# Changing a minibinder against EzrA, one mutant at a time

The target is the septation ring formation regulator EzrA from Mycoplasmatota, possibly a single domain of it.

Target sequence: MYDDEVRAREQLKEIQEFLKQCKNKMRTYKLPVITDNYFVQLSEANEAIEEVKKELDKKPIVINVLNTRVDTARDLVLKLYNTTNEMVRMAQCAEIAIVYGNRYRGYDEVDAGLDDARGKFFAGDYKKSLDLAIRTISLVDEDITKKLFNNEGY

Starting binder: MTREEIFEKLKKYLMELLKKMPPEKAEKSFEKIINSLVNKIDWWGPDEFDEGDLNYLEQFVDFLVKQ

Co-folded model of the target and the binder:
Amino acid sequence: MYDDEVRAREQLKEIQEFLKQCKNKMRTYKLPVITDNYFVQLSEANEAIEEVKKELDKKPIVINVLNTRVDTARDLVLKLYNTTNEMVRMAQCAEIAIVYGNRYRGYDEVDAGLDDARGKFFAGDYKKSLDLAIRTISLVDEDITKKLFNNEGY
Amino acid sequence: MTREEIFEKLKKYLMELLKKMPPEKAEKSFEKIINSLVNKIDWWGPDEFDEGDLNYLEQFVDFLVKQ
């Protein structure tokens, strides 16, 4: 009982630290748009954390319920953390590709494609922005993925 | 900017959004959102806020109004 409560409080601190890391990453990269899905996941994660806190305040604490609440909060914060990292990674890659592709401007197909990719970026569709930028540059530069990303998945 | 400054800026932002809706709906939305706004700011978490934080929190307010 007491050891289980102490462990749950330590796990809650770790979960809250991961949530703080999500916020710090968003603050650092200053992307123009956050998606509705991010706000849904942020709300779910914080609500799950509140359910852990409520369970810790009960007398008596039901350990099986407490452990379930902690597991739920961890899963939702980890999901948000992964969403944050992927959004930032996609945005960074898209920006790199668009900036690189500017050297090929002057061709109508490149101008149109990069303008479309930029539009997706500022609409918050970072994956589509990146996909469009890469496809556009590939019209005139066969090795673009190798040059920018060393043929690793973007 | 402080938590209090961020709160006042978000409150003003919310009020401008709600002017665009029927008064009865606006009143219900205001009560729902303003009561939770302190928690939403705390969820964001820093001791001091910059313009980027304000921009994200305004987007959060947009999201909450849509709900």

Every structure and every effect on binding described here comes from computation, not from a lab experiment.

## 1. V38->D

The binder's V38, in helix 2, has no lasting contact with the target. Does V38->D do anything to binding at all?

Yes, it is predicted to strengthen it, and this mutant becomes the working design. D38 makes no steady contact either, though the binder's Q59 now leans on target V33. The contacts offer no clear explanation for the gain.

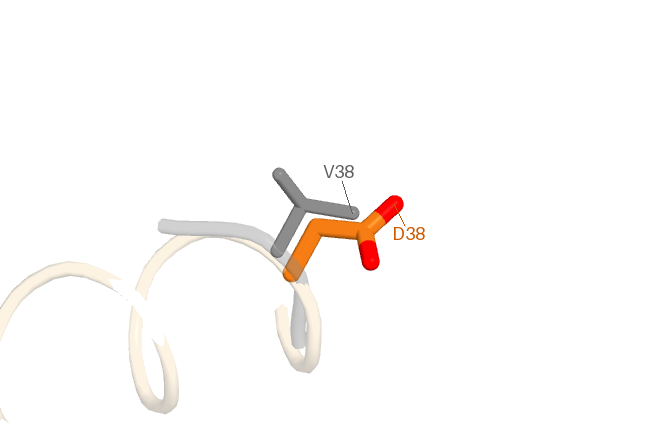
V38->D has no target residue near enough to draw; close-ups show the old side chain in gray, the new one in orange and any target residues in blue. Here and below, any dashes link polar atoms that lie close in one sampled model; the description keeps to bonds found in a majority of the models.

## 2. N55->H

In binder helix 3, N55 hydrogen-bonds to the backbone of target P32. Would you expect N55->H to bind less well than the working design?

No, comparable binding is expected, so N55 stays. Histidine makes the same hydrogen bond, which suggests that either polar side chain can do this job.

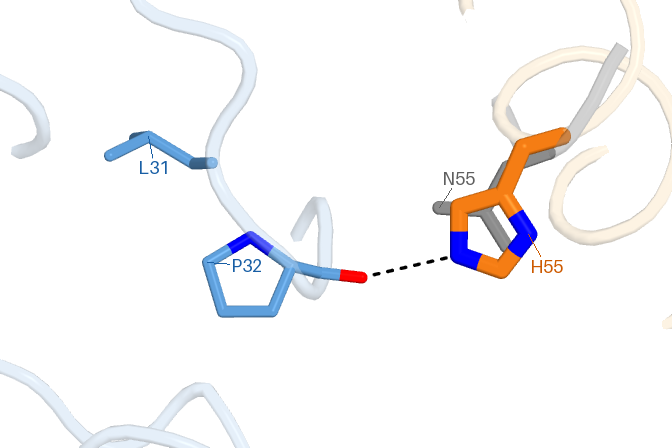
N55->H beside target L31 and P32.

## 3. D53->L + Y56->V + Q59->W

All three sit in binder helix 3. D53 forms a salt bridge with target R27. Y56 hydrogen-bonds to the backbone of target M26 and L31 and lies against those two, K30 and I34. Q59 hydrogen-bonds to the backbone of target P32 and I34 and touches V33 and F39. Does this mutant count as affinity-enhancing, affinity-reducing or neutral?

Strongly affinity-reducing, by prediction, and it is dropped. The binder can no longer be placed reliably on the target. A charge pair, an aromatic ring and a polar amide disappear together, so this mutant cannot tell us which loss matters.

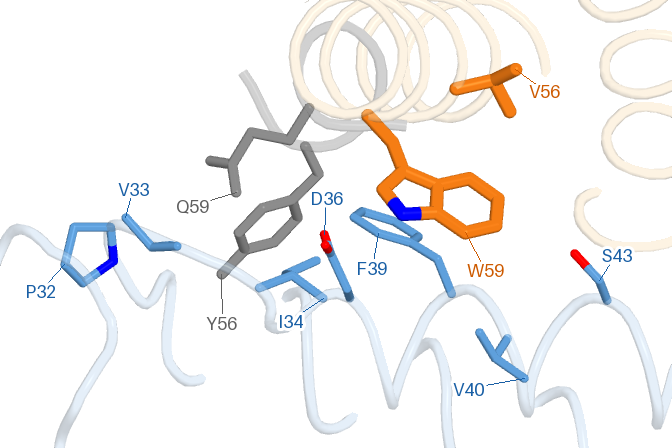
Q59->W and Y56->V, laid onto the earlier pose, with target P32, V33, I34, D36, F39, V40 and S43.

## 4. D53->L

Here only the binder's D53, the salt-bridge partner of target R27, changes. Is binding worse or better with D53->L?

Far worse in the prediction, with no trustworthy binding arrangement, so D53 stays. Leucine is similar in size but cannot pair with arginine's positive charge, which is the likely problem. This change alone could account for the previous mutant's result.

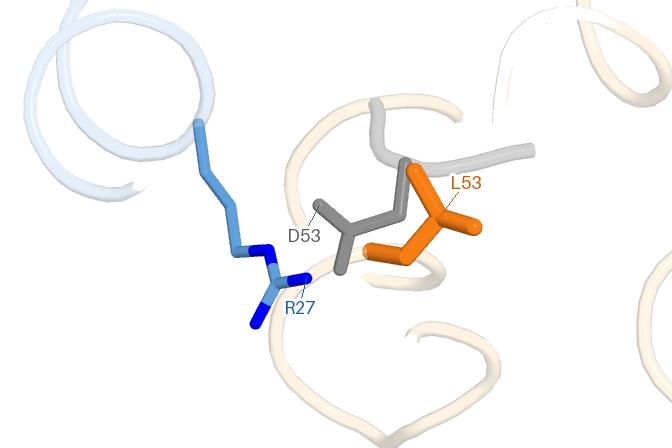
D53->L beside target R27.

## 5. Y56->K

The binder's Y56 rests among target M26, K30, L31 and I34, with hydrogen bonds to the backbone of M26 and L31. Is Y56->K a stronger or weaker binder than the working design?

It is predicted to be much weaker and is set aside. Where the binder would sit becomes uncertain. Lysine probably suits this patch poorly because it replaces a broad ring with a flexible, positive chain near nonpolar side chains and the target's own K30.

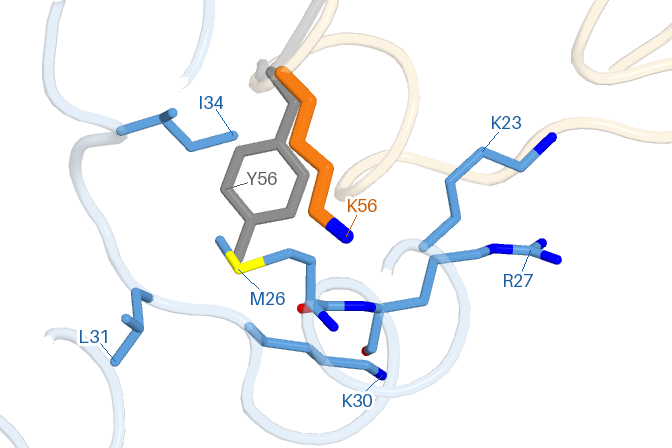
Y56->K, laid onto the earlier pose, with target K23, M26, R27, K30, L31 and I34.

## 6. W44->Y + E48->K

W44, in binder helix 2, presses against target I34 and L42, while E48, in the following loop, only grazes target R27. How does W44->Y + E48->K alter the interaction?

The predicted interaction is greatly diminished, and neither change is kept. No convincing complex emerges. The smaller ring may cover less nonpolar surface, or the lysine may repel target R27, but the two effects cannot be separated here.

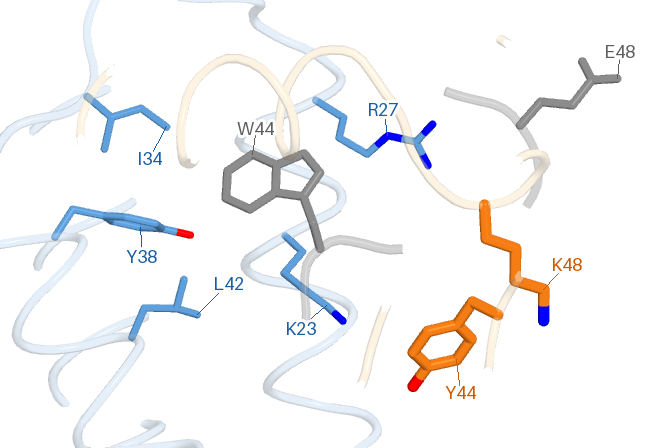
W44->Y + E48->K, laid onto the earlier pose, with target K23, R27, I34, Y38 and L42.

## 7. Y56->F

This change removes the hydroxyl from the binder's Y56, which hydrogen-bonds to the backbone of target M26 and L31 and touches M26, K30, L31 and I34. Does Y56->F affect binding at all?

Yes, modelled binding strengthens, making this the working design. F56 gives up the hydrogen bonds and nestles among target M26, I34, Y38, F39 and L42. Nearby, binder W44 trades target I34 for K23, and binder N55 picks up target K30 and a hydrogen bond to the L31 backbone.

Freed of its hydroxyl, the ring seems able to settle into a more hydrophobic spot. Together with the lysine result, this suggests that nonpolar packing matters more here than hydrogen bonding.

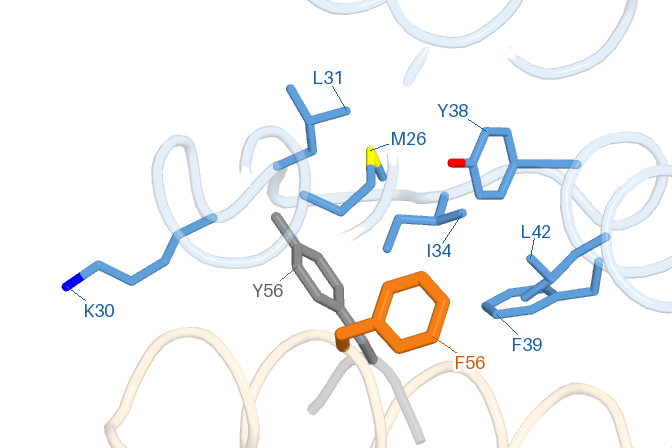
Y56->F among target M26, K30, L31, I34, Y38, F39 and L42.

## 8. I34->L + E48->N

The binder's own I34, in helix 2, makes no regular target contact, and its loop residue E48 just brushes target R27. Should we anticipate weaker binding from I34->L + E48->N?

No, better binding is anticipated, and both changes join the working design. Neither new side chain adds a contact. Instead, binder P46 comes to rest on target R27, and binder D50 switches its salt bridge from target R27 to K30. Binder D53 and N55 lose their packing against target R27 and K30, respectively. A resettled loop may be responsible, but neither change can take the credit alone.

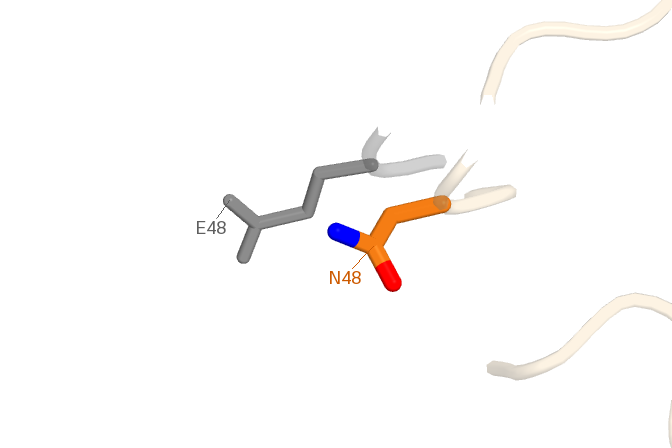
E48->N, with no target residue close enough to draw.

## 9. D50->P

D50, in the binder loop before helix 3, now pairs with target K30. Would you class D50->P as enhancing, reducing or neutral for affinity?

It sharply reduces predicted affinity, so D50 stays. Proline loses the salt bridge and scarcely reaches target R27. Binder D53 and Q59 gain packing on target R27 and I34, but binder W44 loses target M26, and binder F56 and F60 both lose target L42. Besides removing a charge, proline restricts the backbone, which may pull the aromatic residues out of position.

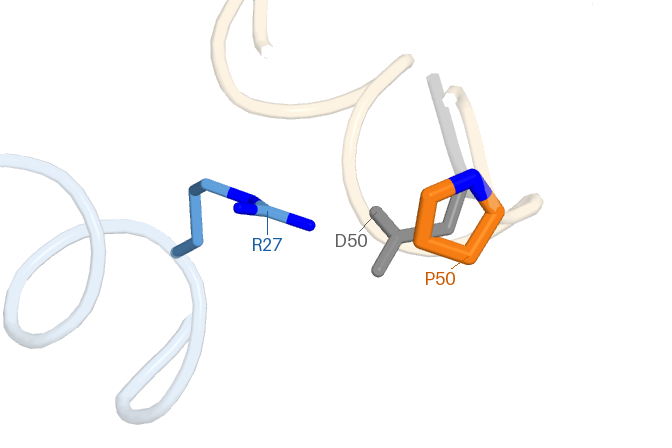
D50->P near target R27, with the old binder laid onto the new pose.

## 10. F60->V

F60, in binder helix 3, lies against target F39 and L42. Is binding to the target worse or better with F60->V?

Much worse, according to the prediction, and F60 is retained. The mutant finds no dependable position on the target. Valine is hydrophobic too, but is probably too short to cover these two residues, and its branched shape is less comfortable in a helix.

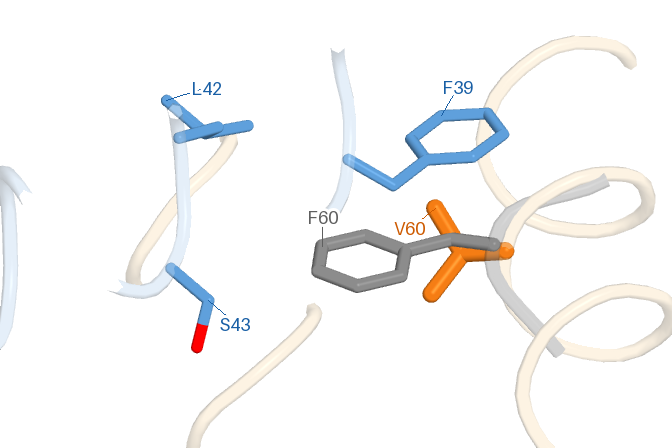
F60->V beside target F39, L42 and S43.

## 11. E58->K

E58 is also in binder helix 3, but has no steady partner on the target. Does E58->K give a stronger or a weaker binder?

A far weaker one is predicted, so the change is left out. K58 has no steady partner either, and the only contact lost is between binder Q59 and target V33. That hardly explains so large a drop.

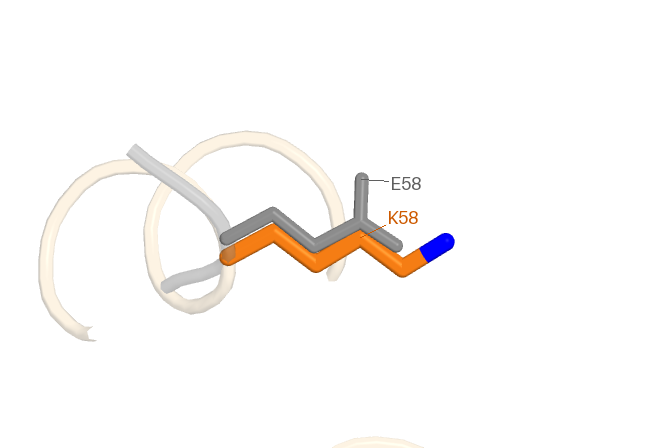
E58->K, with no target residue within drawing range.

## 12. P46->V + F56->L + Q59->M

The binder's loop residue P46 rests on target R27, and its F56 sits against target I34, Y38, F39 and L42. Its Q59 hydrogen-bonds to the backbone of target P32 and I34 while touching V33 and F39. What do these three changes do to the interaction?

They diminish it severely in the model, which cannot settle on a bound arrangement, and all are discarded. Leucine lacks the flat ring, methionine lacks the hydrogen-bonding amide, and valine may loosen the loop. Any of these could contribute.

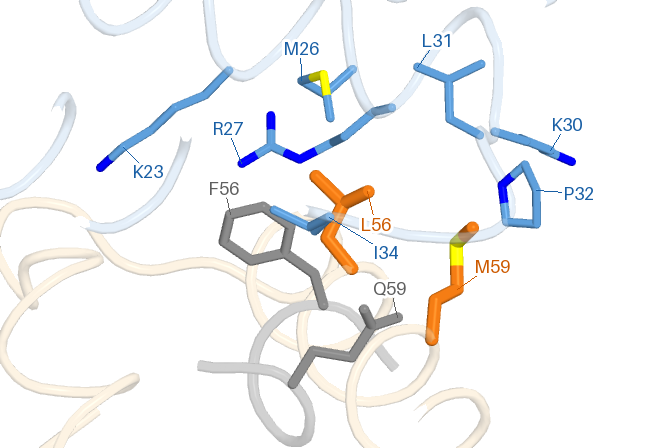
F56->L and Q59->M with target K23, M26, R27, K30, L31, P32 and I34.

## 13. D50->F + F60->V + K66->N

Binder D50 pairs with target K30, and binder F60 covers target F39 and L42. K66, at the end of binder helix 3, forms a salt bridge with target D36. Does this combination make any difference to binding?

Yes, computed binding is much weaker, and the working design stands. No credible placement is found. F60->V had this effect by itself, so we learn little about the cost of removing the two charges.

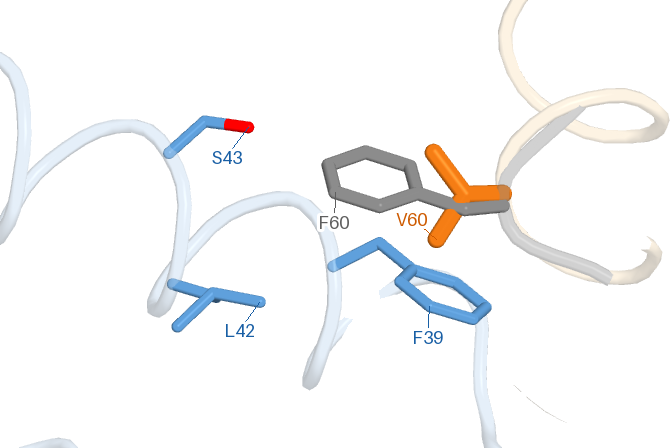
F60->V, laid onto the earlier pose, with target F39, L42 and S43.

## 14. W43->Y + N55->Y + K66->E

W43, in binder helix 2, touches target S43, N46 and E47 and has a backbone hydrogen bond with target K23. Binder N55 lightly brushes target L31 and P32, and binder K66 pairs with target D36. Would you expect this mutant to bind less well than the working design?

Yes, far weaker binding is expected, and it is not carried forward. Its position on the target is unresolved. Glutamate facing target D36 could turn attraction into repulsion, though either new tyrosine might also be at fault.

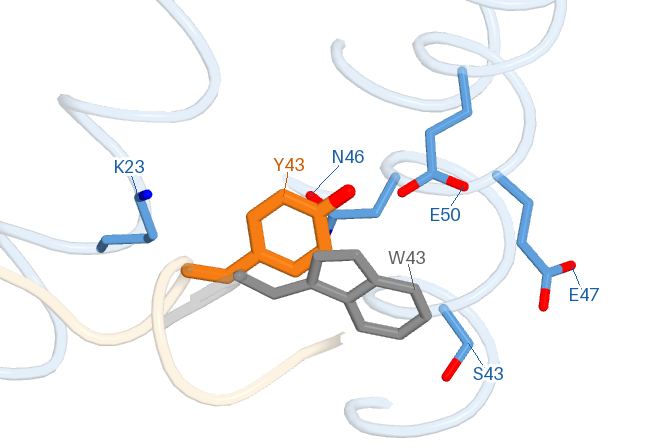
W43->Y, laid onto the earlier pose, with target K23, S43, N46, E47 and E50.

## 15. K12->A + K40->L + D62->K

These binder residues sit in helices 1, 2 and 3, respectively, and none is in steady contact with the target. Is the combination affinity-enhancing, affinity-reducing or neutral?

It is predicted to enhance affinity, and it becomes the working design. The binder shifts on the target. L40 now packs against target L42 and has a backbone hydrogen bond with target N46, which also gains hydrogen bonds from binder S36 and N39. Binder W43 leaves target S43 and N46, and binder W44 leaves target M26.

A nonpolar side chain at position 40 plausibly helps helix 2 lie against the target. A12 and K62 make no steady contacts, but without single mutants their share of the gain is unknown.

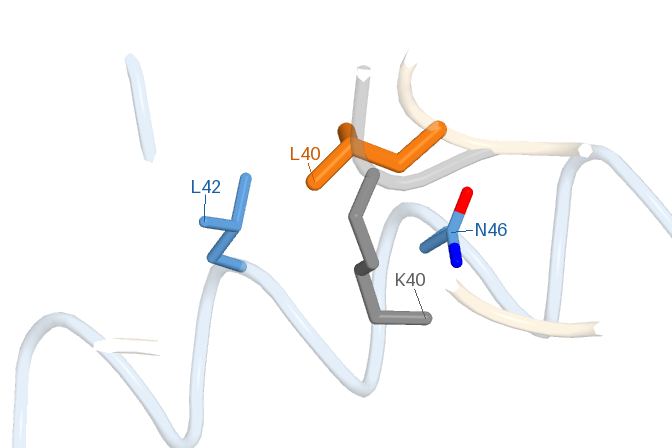
K40->L with target L42 and N46, the old binder laid onto the new pose.

## 16. E58->K

In the shifted design, the binder's E58 still has no steady target contact. Is binding worse or better with E58->K in this setting?

Neither: predicted binding is about the same, and E58 stays. K58 again makes no lasting contact. The same change was very costly in mutant 11, so its effect appears to depend on the rest of the design.

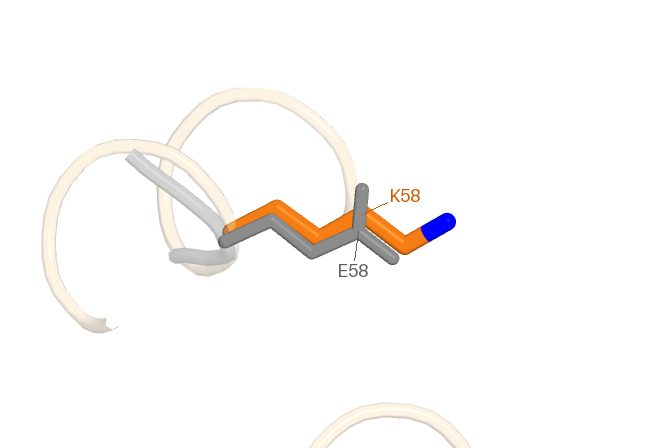
E58->K in the shifted design, with no target residue near enough to draw.

## What this target wants

The best design is mutant 15, which carries K12->A + I34->L + V38->D + K40->L + E48->N + Y56->F + D62->K. Its interface is modelled with confidence, and it is predicted to bind far better than the starting binder.

Final sequence: MTREEIFEKLKAYLMELLKKMPPEKAEKSFEKILNSLDNLIDWWGPDNFDEGDLNFLEQFVKFLVKQ

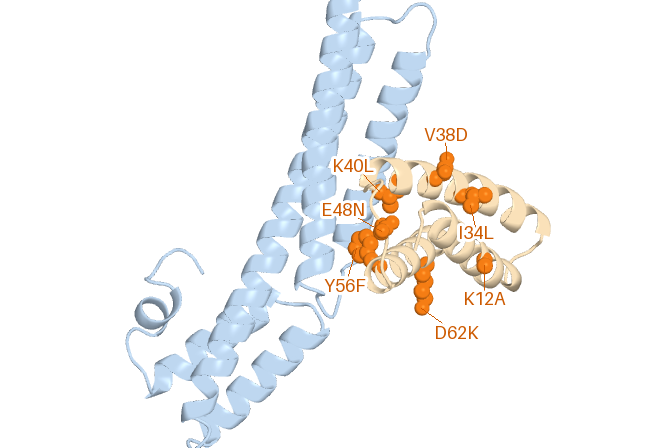
The final complex, with the target in pale blue, the binder in pale orange and the side chains that differ from the start as orange spheres.

The predictions favor a row of aromatic side chains on binder helix 3, facing the hydrophobic patch around target F39 and L42. Phenylalanine does better than tyrosine or lysine at position 56, and far better than valine at 60. Binder Q59 and F63 also touch target F39, though neither was changed alone.

They also favor complementary charges around that patch. The clearest case is binder D53 against target R27. Binder K66 pairs with target D36, and binder D42 with target K53, but those bridges were not tested individually.

On binder helix 2, the favored design has nonpolar L40 against target L42, and polar N39 hydrogen-bonding to target N46 and K53. Binder W43 ends up against target L12, Q16, I49 and K53, and binder W44 against target K23. Both tryptophans were replaced only in combinations, so the case for keeping them is less direct.

The changes the predictions most clearly advise against, all in the binder, are losing the acid at 53, putting lysine at 56, shrinking the ring at 60 and placing proline at loop position 50.